A methionine sits in a loop of redox-active disulfide protein 2 from Clostridia, a few residues beyond a helix. Its side chain is long, flexible and nonpolar, able to adapt to a variety of neighbours. This protein was the target for a helical minibinder of 64 residues. All structures and binding effects described here were computed rather than measured, and they may be mistaken.

The target sequence was: MGLFGFGKNKKKDEIEKEVIKGENTNLSDKKVSIKVLGEGCEKCDKVNDNVKEAVEILNLDADIEKIEDLIEIVTYGVMSTPGIVINEKVVSVGKILKTDEIVELLKKNI

The starting binder sequence was: NKEIIKKAEAMLKKLEKKAKKGNKRAKFLIKMIRKFIEKVKKDGKGAEEIFEKLVKAFEEVMND

Predicted starting complex, target first:
Amino acid sequence: MGLFGFGKNKKKDEIEKEVIKGENTNLSDKKVSIKVLGEGCEKCDKVNDNVKEAVEILNLDADIEKIEDLIEIVTYGVMSTPGIVINEKVVSVGKILKTDEIVELLKKNI
Amino acid sequence: NKEIIKKAEAMLKKLEKKAKKGNKRAKFLIKMIRKFIEKVKKDGKGAEEIFEKLVKAFEEVMND
């Protein structure tokens, strides 16, 4: 993020992201891809919400997508939902993870 | 394709036995195969690739 000399109007495109993540340093420069696998169940929706909270806590630049199509879910080789996929790696299946647990899961896999 | 649907239906019958015994993976796979059959009846594009993955999952569940 070489902003000095370039961000005279304090674009903060990079600086804002750094300031926003002042609570916790982003572990990756790249956008994190997070997919929550589940067919529209309350438990799957709860995990999706908890993922959003975990992303905010870590101040991640993340793309969170909920996958509800069972055919698409099977392509990940997942036999239980909810599932969590981080950067195309299945990291959790069949668990209703709390926000704190997802924060730790993200730290281990980004 | 009718042949893929017939094979998928055969897998459903075997999985139903495991699901009645409480096998949750079998119950989940049954839902996936039923959705697959619906998709193939509407549009058979990509059916073979998806079916191969379903067969692999079926074999894993049957070894539970």

Each mutant was made by editing the working design, the best binder so far, and was then compared with it. The starting sequence, which filled that role first, could not be placed reliably on the target.

The first mutant carried K31I and F36V in the binder's second helix, where neither old residue had an assignable target contact. Introduced into this binder, the pair was a predicted setback for binding. The mutant had no dependable placement either, so contacts could not explain the result, and it was discarded.

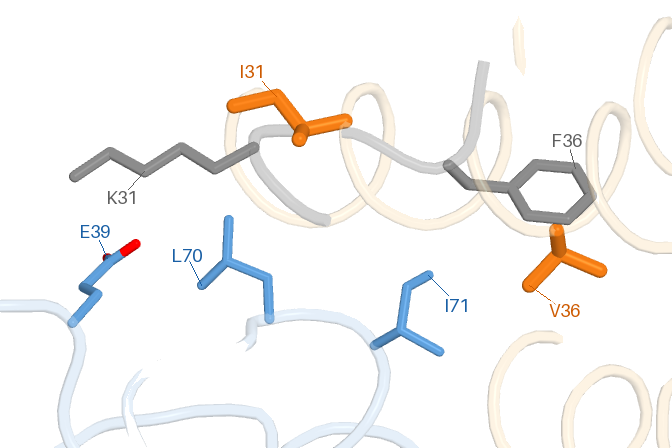
K31I and F36V near target E39, L70 and I71, with old side chains in gray, new ones in orange and target residues in blue. Throughout, dashed lines are the polar contacts of just the one model drawn; the description keeps to bonds found in a majority of the models.

The edit F28L replaced a second-helix phenylalanine, also without a known partner, with leucine. Introducing it raised the binder's predicted affinity for the target. A defined complex now emerged, in which L28 rested against the loop methionine, target M79. The smaller, branched side chain probably fitted beside this loop more easily than a rigid ring. This mutant became the working design.

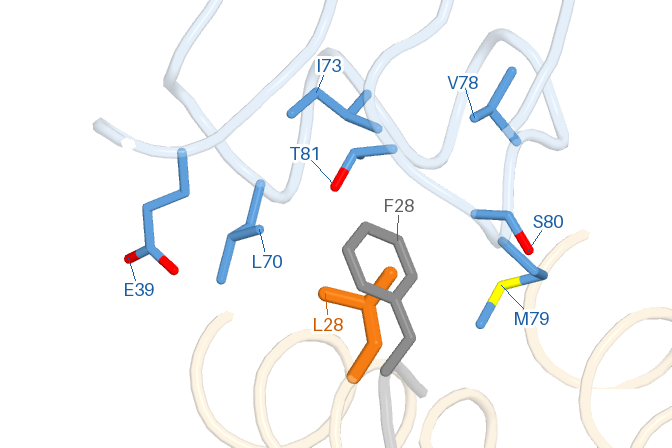
F28L beside target E39, L70, I73 and loop residues V78 to T81.

Next, K31R changed a lysine that formed a salt bridge with target E39, and A57M lengthened a third-helix alanine that touched target M79. The computed binding outcome was a large gain. R31 kept the salt bridge, while M57 reached target G77 as well as M79. A longer nonpolar side chain may have covered more of the loop, although the two edits were not tested apart. Both were carried forward.

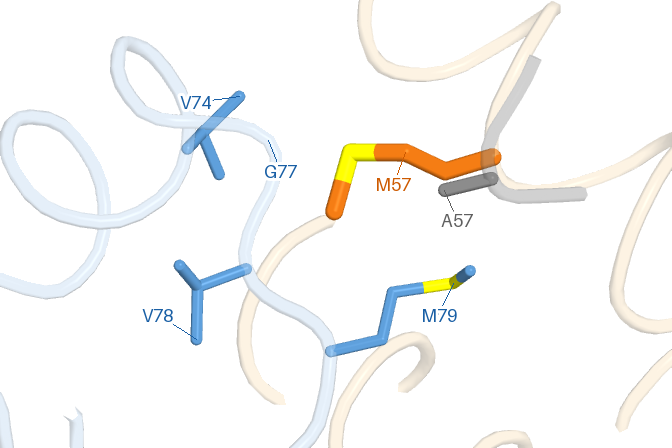
A57M with target V74, G77, V78 and M79.

The pair L54F and M57F put aromatic rings in the third helix, where L54 had met target V74 and M57 had met target G77 and M79. In this binder, the edits were a severe setback for modelled binding. The complex lost its defined arrangement, perhaps because two rings were too bulky for the helix to lie close to the target. Neither was kept.

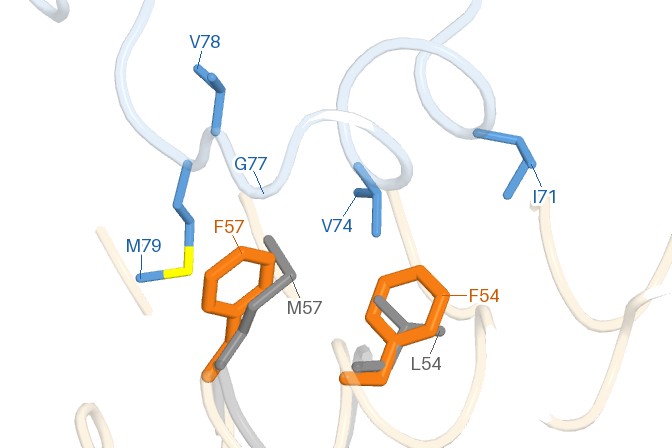
L54F and M57F with target I71, V74, G77, V78 and M79.

Another mutant combined K53R with M57I. Binder K53 had lain against target V74 and T75, forming a hydrogen bond to the T75 backbone, while M57 had covered target G77 and M79. Introducing these edits sharply lowered the expected affinity, and no trustworthy placement remained. Isoleucine branches near the backbone and may have lacked methionine's reach, but the broader tip of arginine could also have been responsible. The working design stood.

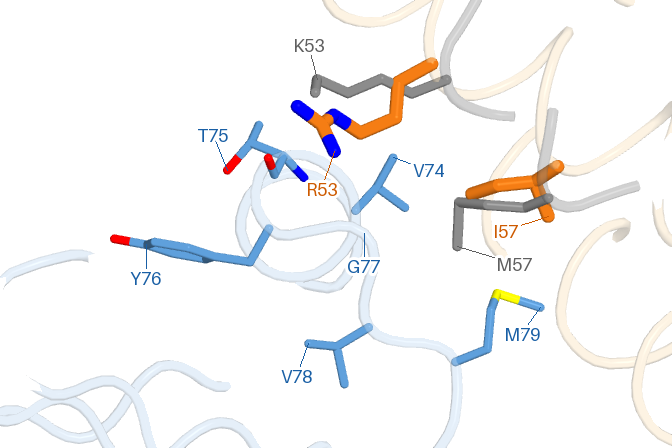
K53R and M57I along target residues V74 to M79.

In the second helix, L28F restored phenylalanine at a contact with target M79, and M32W enlarged a residue nestled among target L70, I73 and V74. Against the working design, the predicted outcome was a heavy loss. The mutant found no settled position and was dropped. This agreed with the earlier preference for leucine at 28, though tryptophan may also have crowded the target helix.

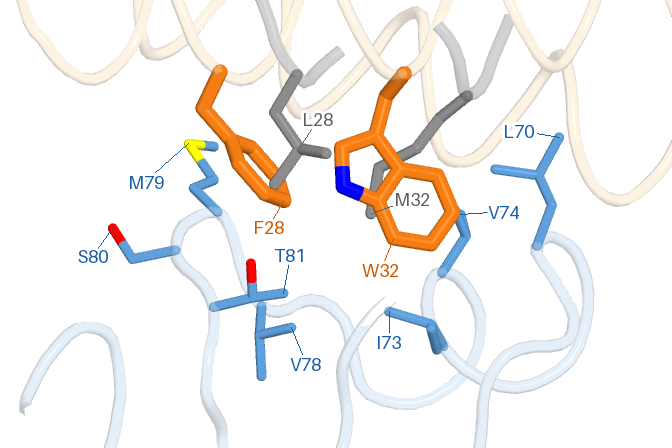
L28F and M32W with target L70, I73, V74 and V78 to T81.

The single edit I50M altered a third-helix residue that only grazed target I71, V74 and T75. Introduced into this binder, it was a setback for predicted binding. M50 settled against V74, but the light contacts on either side disappeared. Isoleucine's compact shape may have suited this spot better than a more mobile chain, and it was retained.

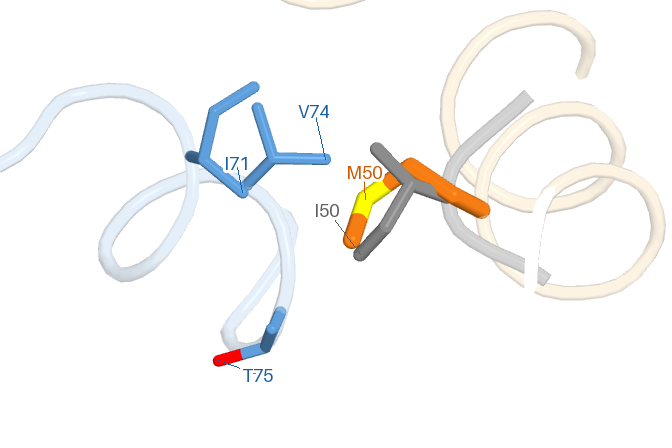
I50M facing target I71, V74 and T75.

The edits R31K and K56S came together. Binder R31 had been paired with target E39, whereas K56, in the third helix, had no lasting target contact. Introducing them raised the computed affinity. K31 only brushed target E39 and L70, S56 found no steady partner, and binder K53 lost its hydrogen bond to target T75. These contacts did not account for the gain, but they suggested that neither the salt bridge nor the hydrogen bond was essential. Both edits entered the working design.

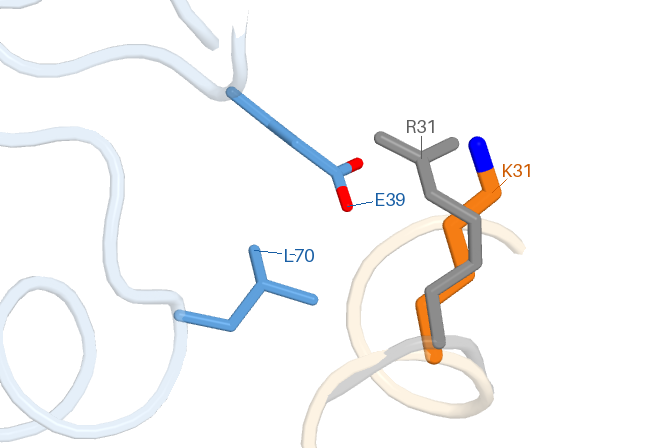
R31K near target E39 and L70.

In the binder's first helix, A8S and E16K changed two residues that made no consistent contact with the target. The predicted binding outcome was a wash. The new side chains did not engage the target either, which probably explained why even a charge reversal mattered so little. The edits were not adopted.

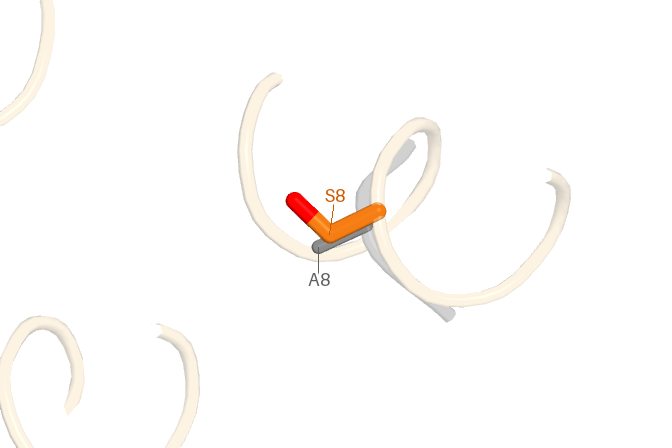
A8S, with no target residue close enough to be drawn.

The edit K53L replaced a lysine that leaned on target V74. In this binder, it was modelled as a setback for binding. Leucine touched the same valine, so the contacts offered no clear explanation. Lysine can lay its carbon chain on a nonpolar surface while keeping its charged tip in water, and that combination may have been useful here. K53 stayed.

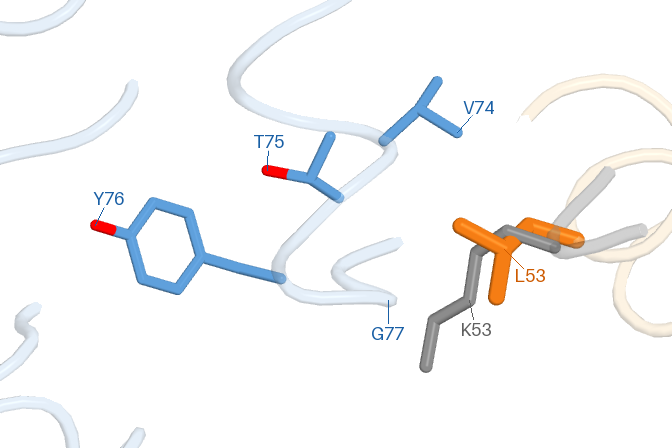
K53L beside target V74, T75, Y76 and G77.

Two binder lysines were shortened by K31T and K53V, the first lightly touching target E39 and L70 and the second resting on target V74. Introducing the pair greatly lowered the predicted affinity. The binder could no longer be positioned with confidence, and the mutant was set aside. Threonine and valine both branch at the beta carbon, which tends to disfavor helices, so lost reach, lost charge or weaker helices could each have contributed.

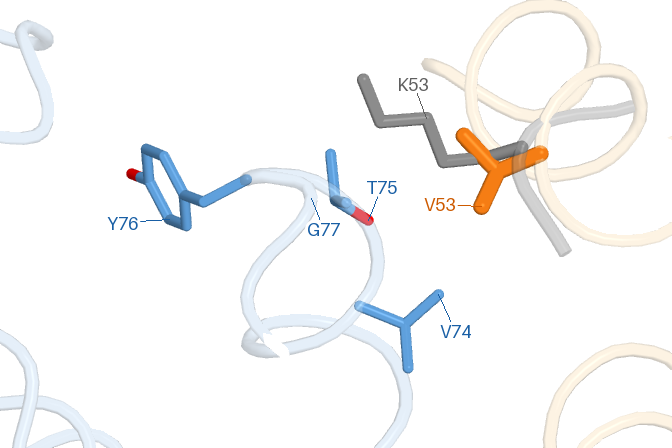
K53V with target residues V74 to G77.

The edits R25K and M57F both faced the target loop, where second-helix R25 had contacted M79 and third-helix M57 had contacted G77 and M79. Relative to the working design, the computed outcome was a large loss. K25 merely skimmed target M79 and S80, whereas F57 spread across target V74, G77, V78 and M79, and binder K53 gained a contact with target T75. The ring may have fitted poorly despite its wider reach, or the loosened contact at 25 may have been costly. Neither edit was carried forward.

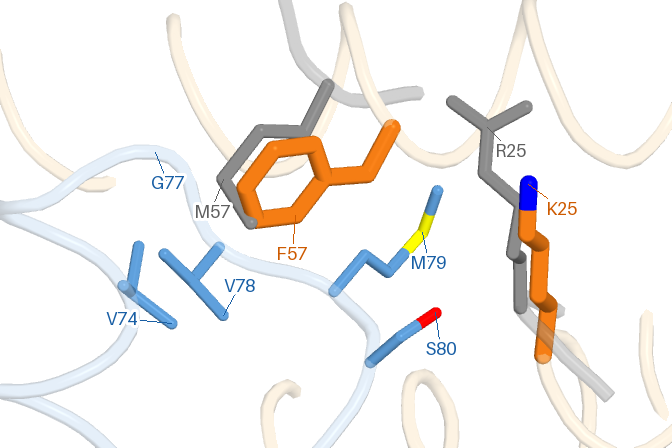
R25K and M57F with target V74 and G77 to S80.

The next mutant joined K35L to L54S. Binder K35, in the second helix, had lain across target L70 and I71, and L54 had pressed on target V74. Introduced together, the edits were a major setback for expected binding. No reliable complex remained, and both were rejected. Serine probably left a gap in the nonpolar interface, although its effect could not be separated from that of losing the lysine.

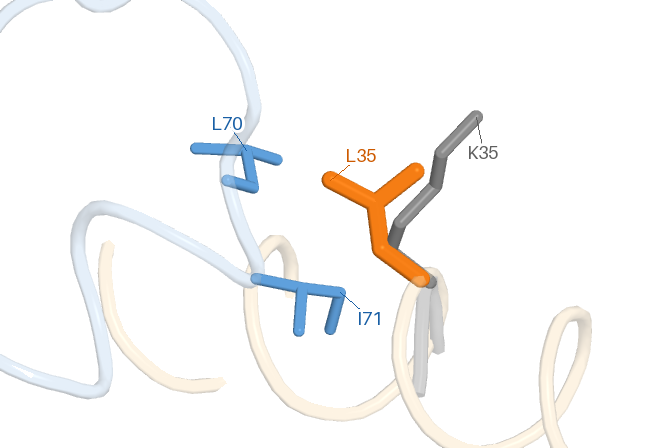
K35L near target L70 and I71, with the mutant overlaid on the earlier design's pose.

Tyrosines were introduced by L29Y, at a second-helix position that made glancing contact with target M79, and by K53Y, at a contact with target V74. The pair markedly lowered the modelled affinity. With the binder's placement now uncertain, no new contacts could be assigned. Two large rings may have obstructed the approach of the helices, and the working design was left unchanged.

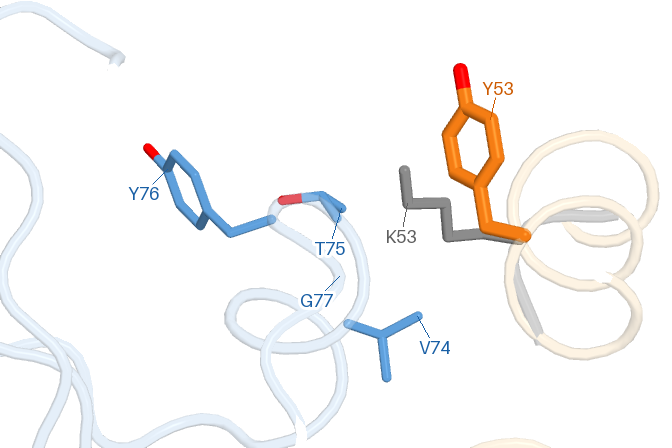
K53Y near target residues V74 to G77, with the mutant overlaid on the earlier design's pose.

The edit K35M exchanged the lysine lying on target L70 and I71 for an uncharged chain of similar length. The predicted binding outcome was a large loss. M35 kept both partners, and binder K53 regained its hydrogen bond to the target T75 backbone, so the contacts did not explain the decline. The positive charge may have mattered near this acidic stretch of the target, and lysine was retained.

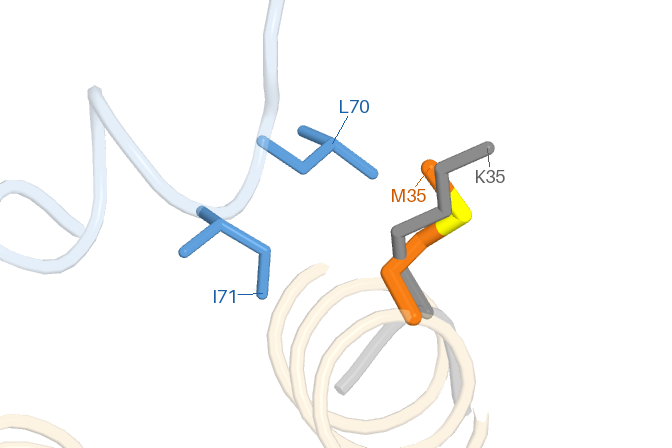
K35M against target L70 and I71.

With K31F, an aromatic ring replaced the lysine that brushed target E39 and L70. Introduced into this binder, it was a severe setback for computed binding. The mutant had no well-defined position on the target and was discarded. A flexible, positive side chain probably suited the neighbourhood of the glutamate better, consistent with the poor showing of mutants containing isoleucine or threonine here.

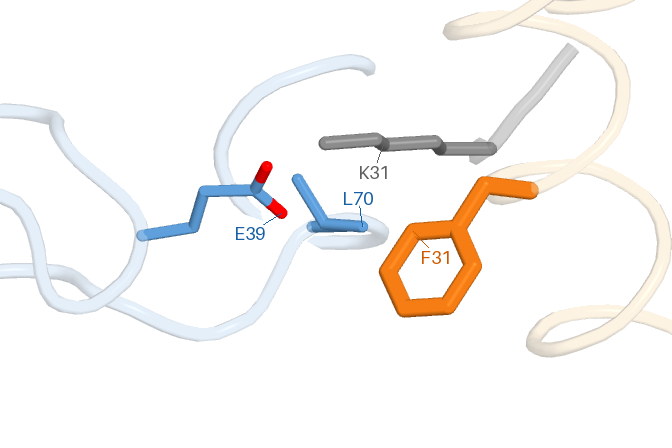
K31F near target E39 and L70.

The pair L28R and I50V changed binder residues that rested on target M79 and I71, respectively. Introducing them steeply lowered the predicted affinity, and the complex could not be modelled with assurance. Arginine would have brought a charge into a nonpolar contact, while valine would have shortened the reach toward I71. Either might have been harmful, and neither was kept.

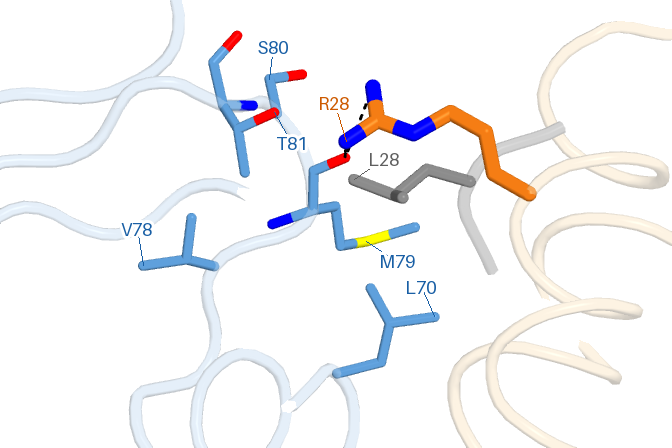
L28R with target L70 and V78 to T81.

The edit L54Q put a polar amide in place of the leucine touching target V74. Compared with the working design, the expected binding outcome was a loss. Q54 made only faint contact with the valine, although binder K53 picked up target T75. Glutamine was probably a poorer cover for this nonpolar surface, and leucine stayed.

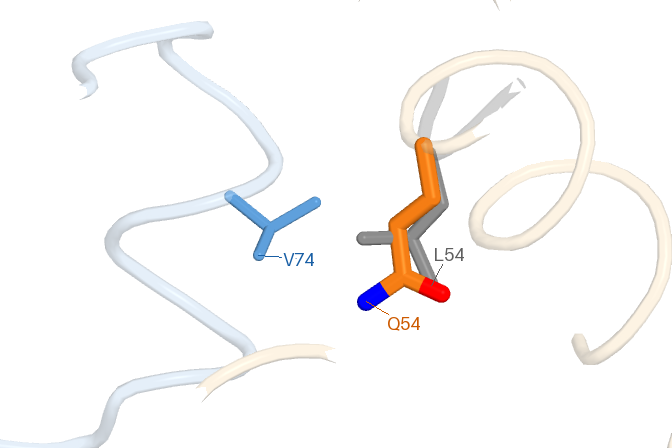
L54Q facing target V74.

The best design overall was the one produced by R31K and K56S. Because position 31 had returned to lysine, it differed from the start only by F28L, K56S and A57M, yet it had a confidently modelled interface and was predicted to bind far better.

Its sequence was: NKEIIKKAEAMLKKLEKKAKKGNKRAKLLIKMIRKFIEKVKKDGKGAEEIFEKLVSMFEEVMND

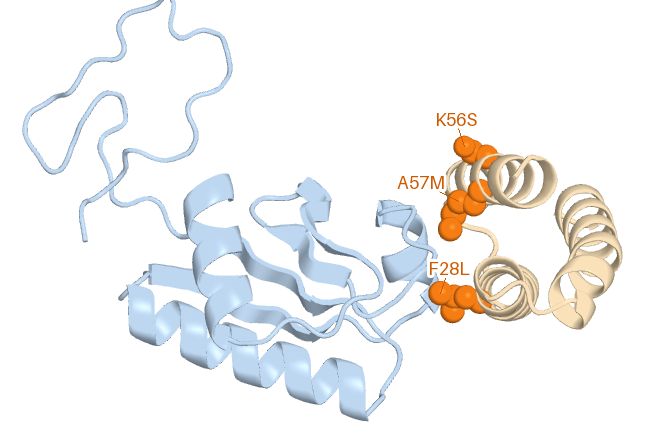
The final complex, with the target in pale blue, the binder in pale orange and side chains that differ from the start as orange spheres.

The predictions favored a binder that covered two adjoining, largely nonpolar parts of the target with its second and third helices. At the loop, binder R25, L28, M57, E60 and V61 gathered around target M79, with M57 also reaching G77. Leucine was preferred to phenylalanine at 28, and the best designs carried flexible methionine at 57. Along the target helix, binder M32 met L70, I73 and V74. Binder K35 lay on target L70 and I71, binder K39 and I50 on I71, and binder K53 and L54 on V74. Single edits supported branched nonpolar side chains at 50 and 54, and lysine over the nonpolar replacements tried at 31, 35 and 53.

The predictions therefore argued against removing those positive charges or putting a polar group at 54. Every mutant that added an aromatic ring at the interface also fared far worse, although most carried two edits. The favored surface was made of medium-sized, nonaromatic hydrophobic side chains, accompanied by long charged ones that also lay against the target.